The target is a bacterial GIY-YIG domain-containing protein.

Target sequence: MTWYFYVVQTVKGALYAGITTNVRRRYHEHVTGSRKAAKFLRANPPSKLVFKCRIGSRSLALKVEYRFKRLPKRSKEAIIRTGVLHFDRKSGEIQQ

Starting nanobody, numbered sequentially along the chain: EVQLVESGGGLVQAGGSLRLSCVASGIDFDDVYNAWYRQPPGNERDWVATISFIGINYADSVKGRFTVSRDNAKNTLYLQMNSLEPEDTATYYCWDNSNQIWGQGTLVTVSS

Backbone model:
């Protein structure tokens, strides 16, 4: 089962990061505001999907998600703007 | 195994044009996220352009001069470089986000 890392931008411009095996399904759950949607996105309506990247294992995807969430705002914005994410496939450390 | 192979580099006069290719093998078309980077002599790799599910983005220094396109039938990405300047001299690399791999690079030299 292949896991993806993705980022959603809210109507007010905030970023939400997550992991899933199916980005289209998960994004649709967030957009519709169903009980499956993340609490943050029910309170802060999603505007668009701004990034996705195939990772592989759930364990590696969780590490990448954790590292992304701890990046400086400028670094998160650069990843969104360029559309690229460099990470170590063993540790999940985000490079640059 | 996943491989990216760049080609099309060479020597070109300032003001000229060149088209680079990046051929992917071992990658599913659905998941091809590619970026072009370049590394000028003695410098770090700089991002040039990305093609993704949301569109195509360019670095400010190449906007309006470079164009990324894709031919799914050939599993190939292209970088069309027009109005080349000596500052565009670099080794150009293709990058795949999903597999976190680089190609070998192709050298572009722009002479004045």

Every structure and binding outcome here is a computed prediction, and nothing has been measured.

The first mutant combines T50S and I54E in CDR2 with N97A in CDR3. T50 hydrogen-bonds to the backbone of target T82, I54 grazes target L49 and V50, and N97 hydrogen-bonds to the backbone of target G83 and L85. The mutant is predicted to bind worse than the starting design. It has no reliable pose, so the cause is uncertain, though alanine cannot make asparagine's side-chain hydrogen bonds.

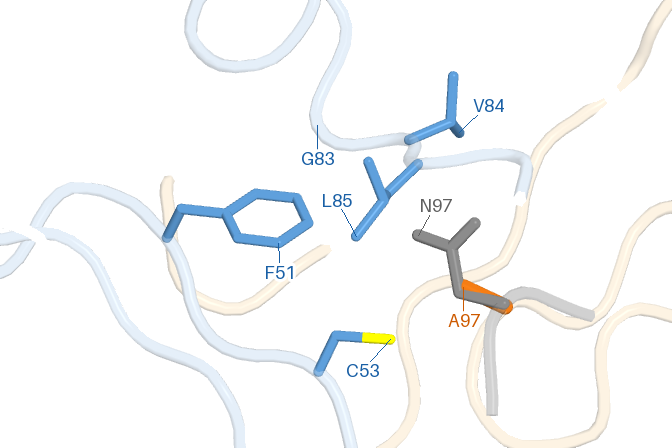
N97A is overlaid on the earlier pose near target G83, V84 and L85, with the old side chain gray, the new one orange and target residues blue. The close-ups each come from a single predicted structure, whose polar contacts are dashed; some don't hold up in repeat predictions, and the text doesn't count them.

Again from the starting design come D31L, N97L and S98Y. D31 in CDR1 has no steady partner, N97 bonds to the target backbone, and the backbone of S98 bonds to target R89. Predicted binding is greatly reduced. The complex is too uncertain to read, but losing the polar side chain at 97 is again a possible cause.

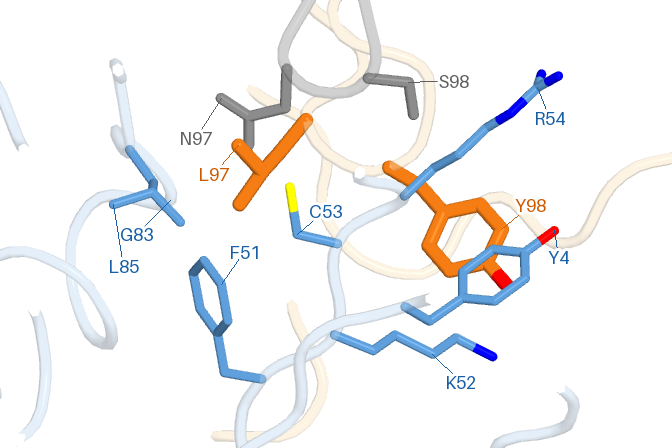
N97L and S98Y are shown with target C53, R54, G83 and L85.

F29I changes a CDR1 residue with no stable target contact, while N57F replaces a CDR2 residue that hydrogen-bonds to the backbone of target R81. The pair is predicted to be strongly deleterious. With no trustworthy pose, one can only guess that the starting interface is too fragile to spare that bond.

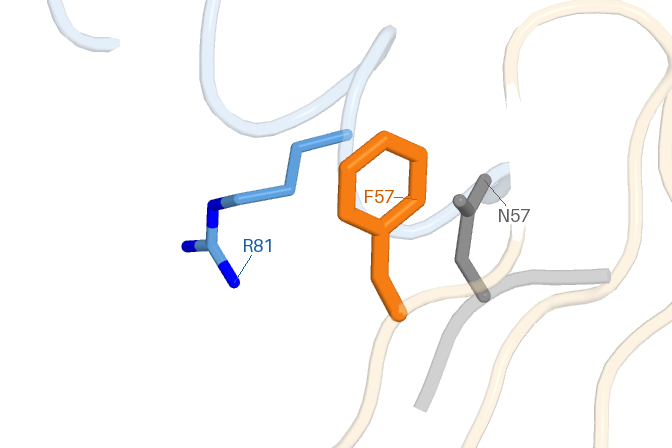
N57F is shown beside target R81.

Next, F53G removes a CDR2 ring that rests on target L49, F51 and K52, and N97R puts a long, charged side chain in place of the backbone-bonding asparagine. This mutant is far inferior by the score. Its placement is unresolved, and either lost packing or a poor fit for arginine could be responsible.

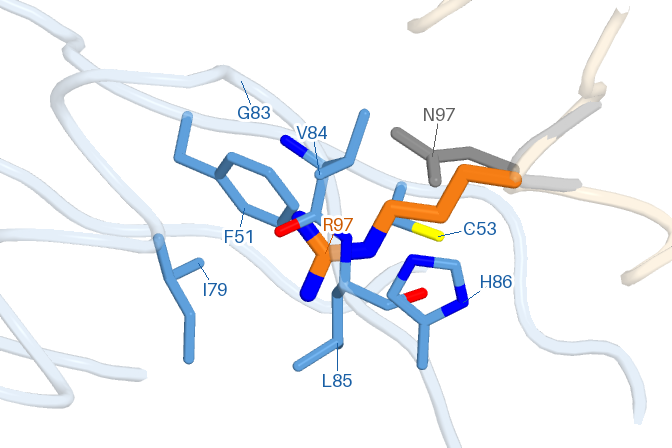
N97R is overlaid on the earlier pose among target F51, C53, V84 and L85.

I54V shortens the residue brushing target L49 and V50, and N57Y replaces the one bonded to target R81. The predicted effect is strongly negative, so the starting design stays. No dependable pose emerges to explain it, although this is another aromatic ring at 57 in the same background.

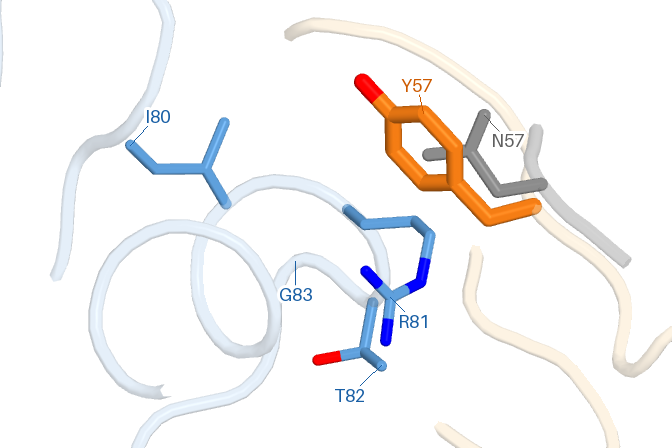
N57Y is shown with target I80, R81, T82 and G83.

Another mutant joins F53Q to the CDR3 swaps W95H and Q100F. F53 lies against target L49, F51 and K52, W95 covers target V84 and H86, and Q100 hydrogen-bonds to the backbone of target L85 and F87. Predicted binding falls sharply, and the binder cannot be placed with confidence. Disturbing several contact points at once may be too much, but no single swap can be blamed.

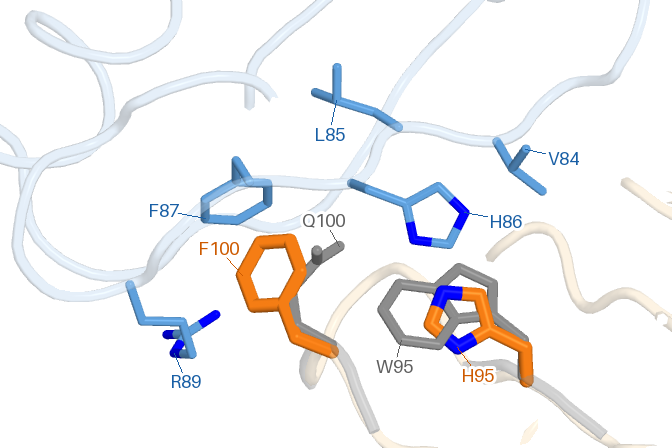
Q100F and W95H are overlaid on the earlier pose beside target V84, H86, F87 and R89.

D31K and S98Y are then tried together. D31 has no steady contact, and S98 holds target R89 only through its backbone. The mutant is predicted to bind far better and becomes the best design so far. Y98 keeps the backbone bond and lays its ring against target R54 and I55. Nearby contacts shift: binder Y33 gains target C53, I54 takes over target L49 and F51 from F53, and T50 loses its packing against target T82. Since K31 finds no stable partner, the added aromatic surface is the likelier cause, though the swaps are not tested separately.

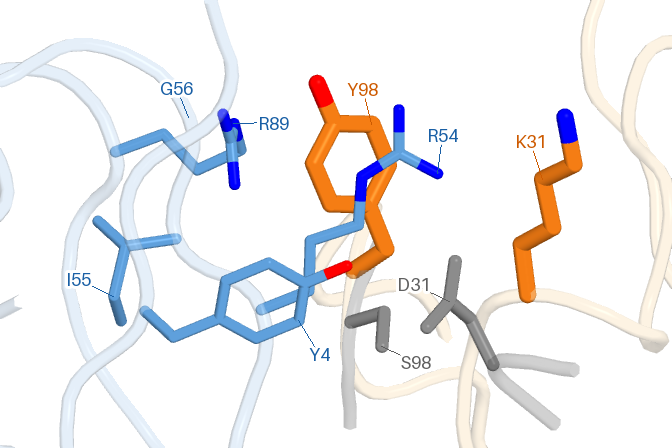
S98Y and D31K are shown with target Y4, R54, I55 and R89.

On this new base, I54L alters the side chain touching target L49, V50 and F51, and Y98R replaces the ring on target R54 and I55. The result is much inferior by the score. L54 loses target L49, Q100 slips off target H86, and R98 loses target I55 while bringing its positive charge close to target R54. Repulsion where a ring used to pack is a plausible explanation.

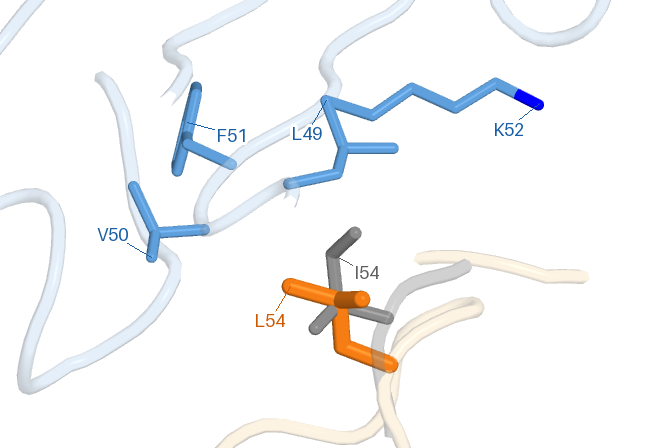
I54L is shown against target L49, V50, F51 and K52.

Y33P and F53E each replace an aromatic residue. Y33 in CDR1 contacts target F51, C53 and G83, bonding to the backbone of the last, while F53 now leans only on target K52. Predicted binding is improved, and both swaps are carried forward. P33 makes no lasting contact, but E53 forms a salt bridge with target K52, and binder N97 regains its bond to the backbone of target L85. Pairing the lysine with an acid may outweigh the loss of the tyrosine's contacts.

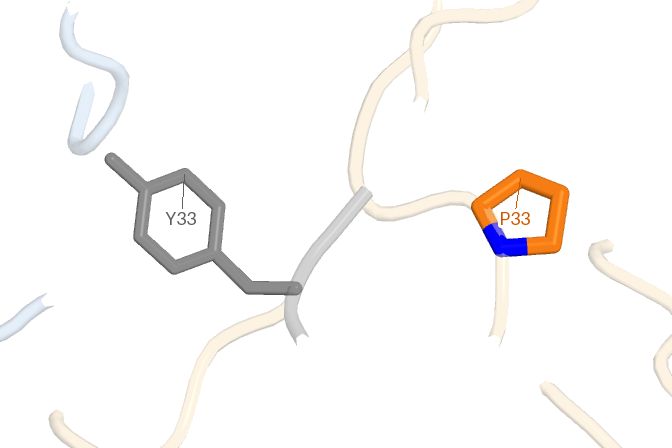
Y33P is shown with the old binder overlaid on the new pose and no target residue near enough to draw.

E53R reverses the charge in that salt bridge, and Y98F takes the hydroxyl off the ring lying on target R54. This mutant is predicted to bind worse and is dropped. F98 touches target R54 and I55 and keeps the bond to target R89, whereas R53 sets a positive charge beside target K52. The charge reversal is the more likely culprit.

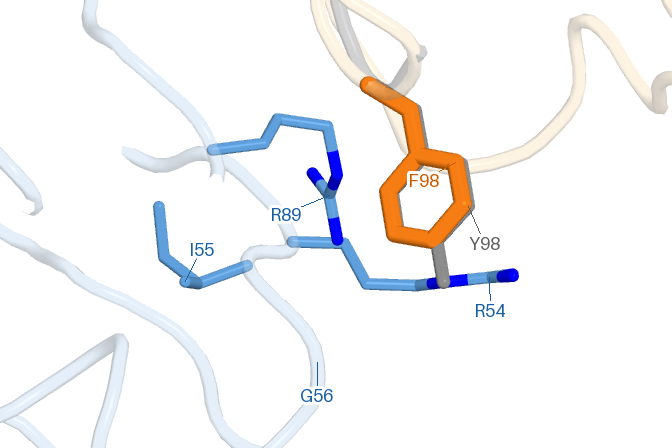
Y98F is shown with target R54, I55, G56 and R89.

The next swaps are K31D, P33N and I54L. In the best design so far, K31 sits near the like-charged target R54, P33 has no steady partner, and I54 contacts target L49, F51 and K52. The combination is predicted to be beneficial, and all three swaps are kept. The restored D31 now hydrogen-bonds to target Y4 and forms a salt bridge with target K52. N33 bonds to the backbone of target K52 and G83 and touches target C53, while L54 keeps the same neighbors. The gain probably comes from CDR1, where an acid suits the basic surface and a small amide can reach exposed backbone.

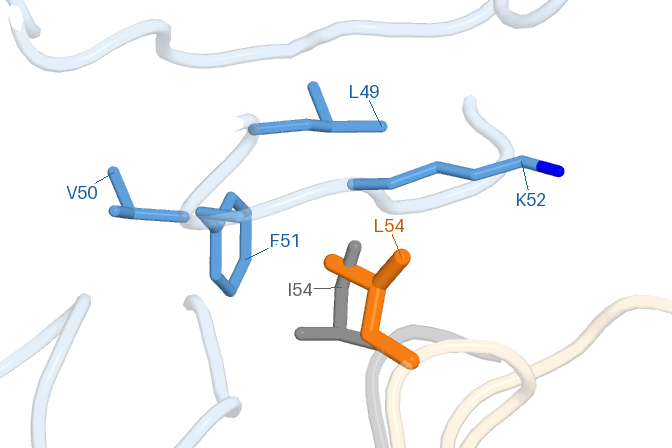
I54L is shown beside target L49, V50, F51 and K52.

N33W puts a large ring in place of that amide, and T50S trims a residue that bonds to target T82 and nestles against target G83 and V84. Predicted binding is much reduced. W33 keeps the bond to target K52 but not the one to G83. S50 retains its hydrogen bond but loses its packing, and framework W47 loses a bond to the backbone of target T82. Both the amide and threonine's methyl group may be needed for a close fit.

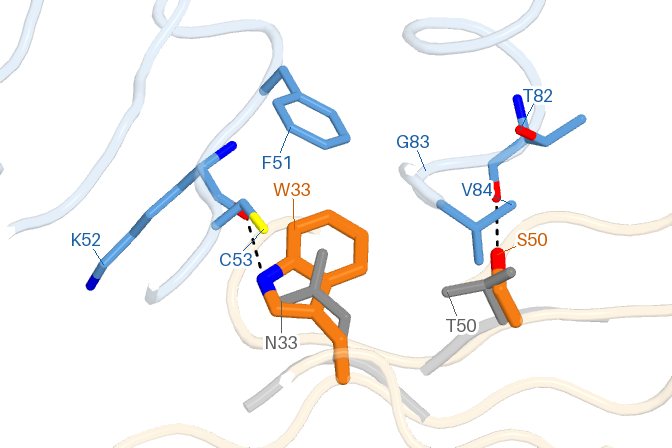
N33W and T50S are shown with target F51, K52, T82, G83 and V84.

D31R and Q100E both change charge. D31 engages target Y4 and K52, while Q100 bonds to the backbone of target L85 and F87 and lies along target H86, F87 and R89. The predicted effect is large and negative. R31 only skims target Y4 and R54, and E100 loses the L85 bond and much of its packing. Binder V32 and N57 pick up contacts, but W47 loses its bond to target T82. The likely costs are the broken salt bridge and glutamate's inability to donate a side-chain hydrogen bond as glutamine does.

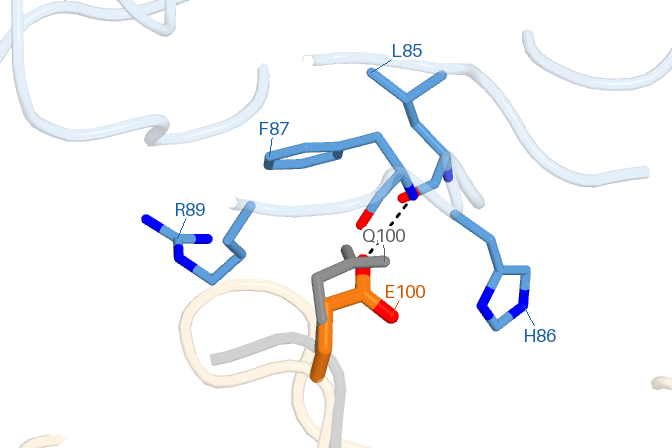
Q100E is shown with target L85, H86, F87 and R89.

N57L replaces the asparagine bonded to target R81, and Y98F again edits the ring on target R54 and I55. Predicted binding is essentially unchanged, and neither swap is adopted. L57 trades the hydrogen bond for contact with target T82, and F98 keeps all of tyrosine's partners. This suggests that the hydroxyl at 98 is dispensable, and strengthens the earlier case against E53R.

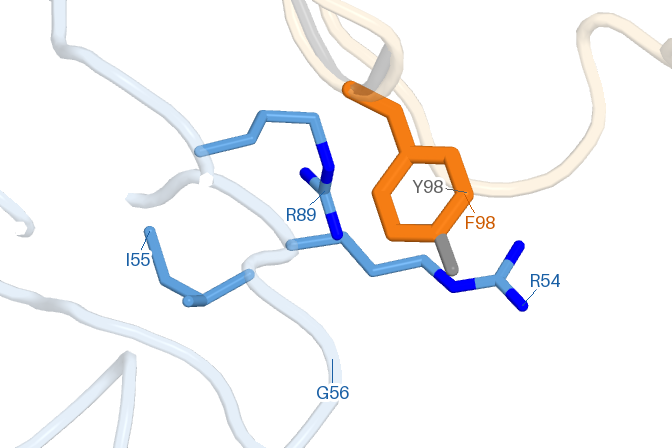
Y98F is shown next to target R54, I55, G56 and R89.

L54I, N97H and Y98G come as a set. L54 covers target L49, F51 and K52, N97 bonds to the backbone of target L85, and Y98 rests on target R54 and I55. The mutant is inferior by the score. I54 keeps the same contacts, and H97 keeps its bond while adding packing on target C53, L85 and F87, but G98 hardly reaches the target. Binder V32 gains target R54, and W95 loses target V84. Removing the ring at 98 seems the best explanation.

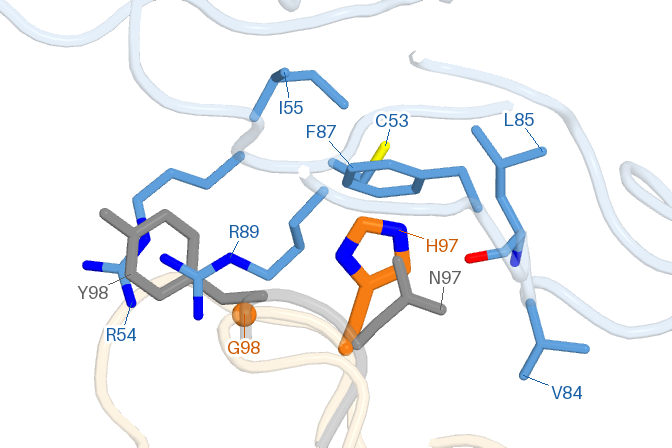
N97H and Y98G are shown with target C53, R54, I55, L85 and F87.

L54V shrinks the residue on target L49, F51 and K52, and N57Y replaces the partner of target R81. The pair is predicted to be about neutral, so the best design so far stands. V54 keeps its neighbors and adds target V50, while Y57 settles against target T82 and G83, perhaps making up for the lost hydrogen bond. The same two residues were strongly deleterious in the predictions for the starting design, which suggests that an interface better anchored elsewhere can tolerate them.

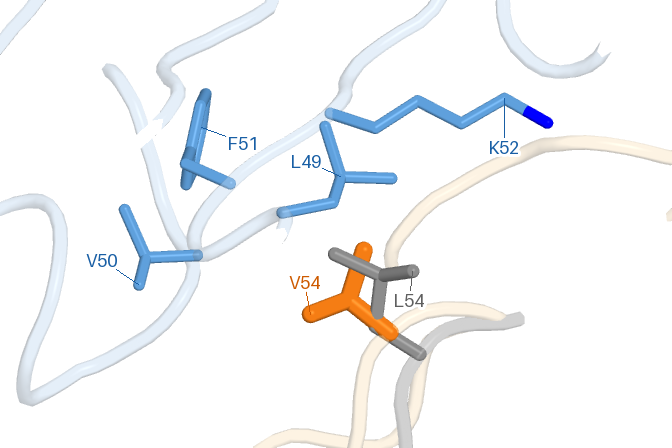
L54V is shown with target L49, V50, F51 and K52.

The best design overall is the one produced by K31D, P33N and I54L. It differs from the start by Y33N, F53E, I54L and S98Y, and it is predicted to bind far better, with a confidently modelled interface.

Final sequence: EVQLVESGGGLVQAGGSLRLSCVASGIDFDDVNNAWYRQPPGNERDWVATISELGINYADSVKGRFTVSRDNAKNTLYLQMNSLEPEDTATYYCWDNYNQIWGQGTLVTVSS

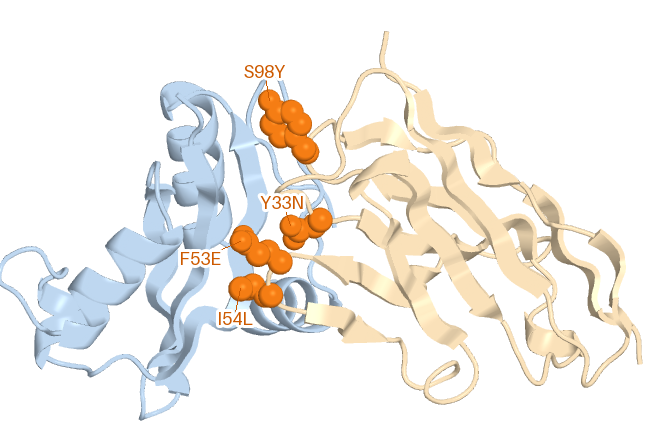
The whole final complex is shown with the target pale blue, the binder pale orange and the side chains that differ from the start as orange spheres.

The predictions favor a binder that answers this target's positive charges and exposed backbone. Acids at binder positions 31 and 53 pair with target K52, and an aromatic ring at 98, either tyrosine or phenylalanine, covers target R54 and I55. Neutral polar side chains at N33, T50, N97 and Q100 bond to the target backbone at K52 and along the stretch from T82 to F87. Around them, binder Y37, W95 and W102 enclose target H86 and W47 meets target T82, though these aromatics were never tested individually. Position 54 suits an aliphatic side chain against target L49 and F51, and 57 accepts leucine or tyrosine once the other contacts are in place.

Because the swaps always came in groups, what to avoid is also an inference. The predictions argue against arginine at binder positions 31, 53 or 98, near target K52 and R54, and against stripping the ring from 98. They also disfavor tryptophan at 33 together with serine at 50, and replacements at 97 or 100 that give up hydrogen bonds to the target backbone.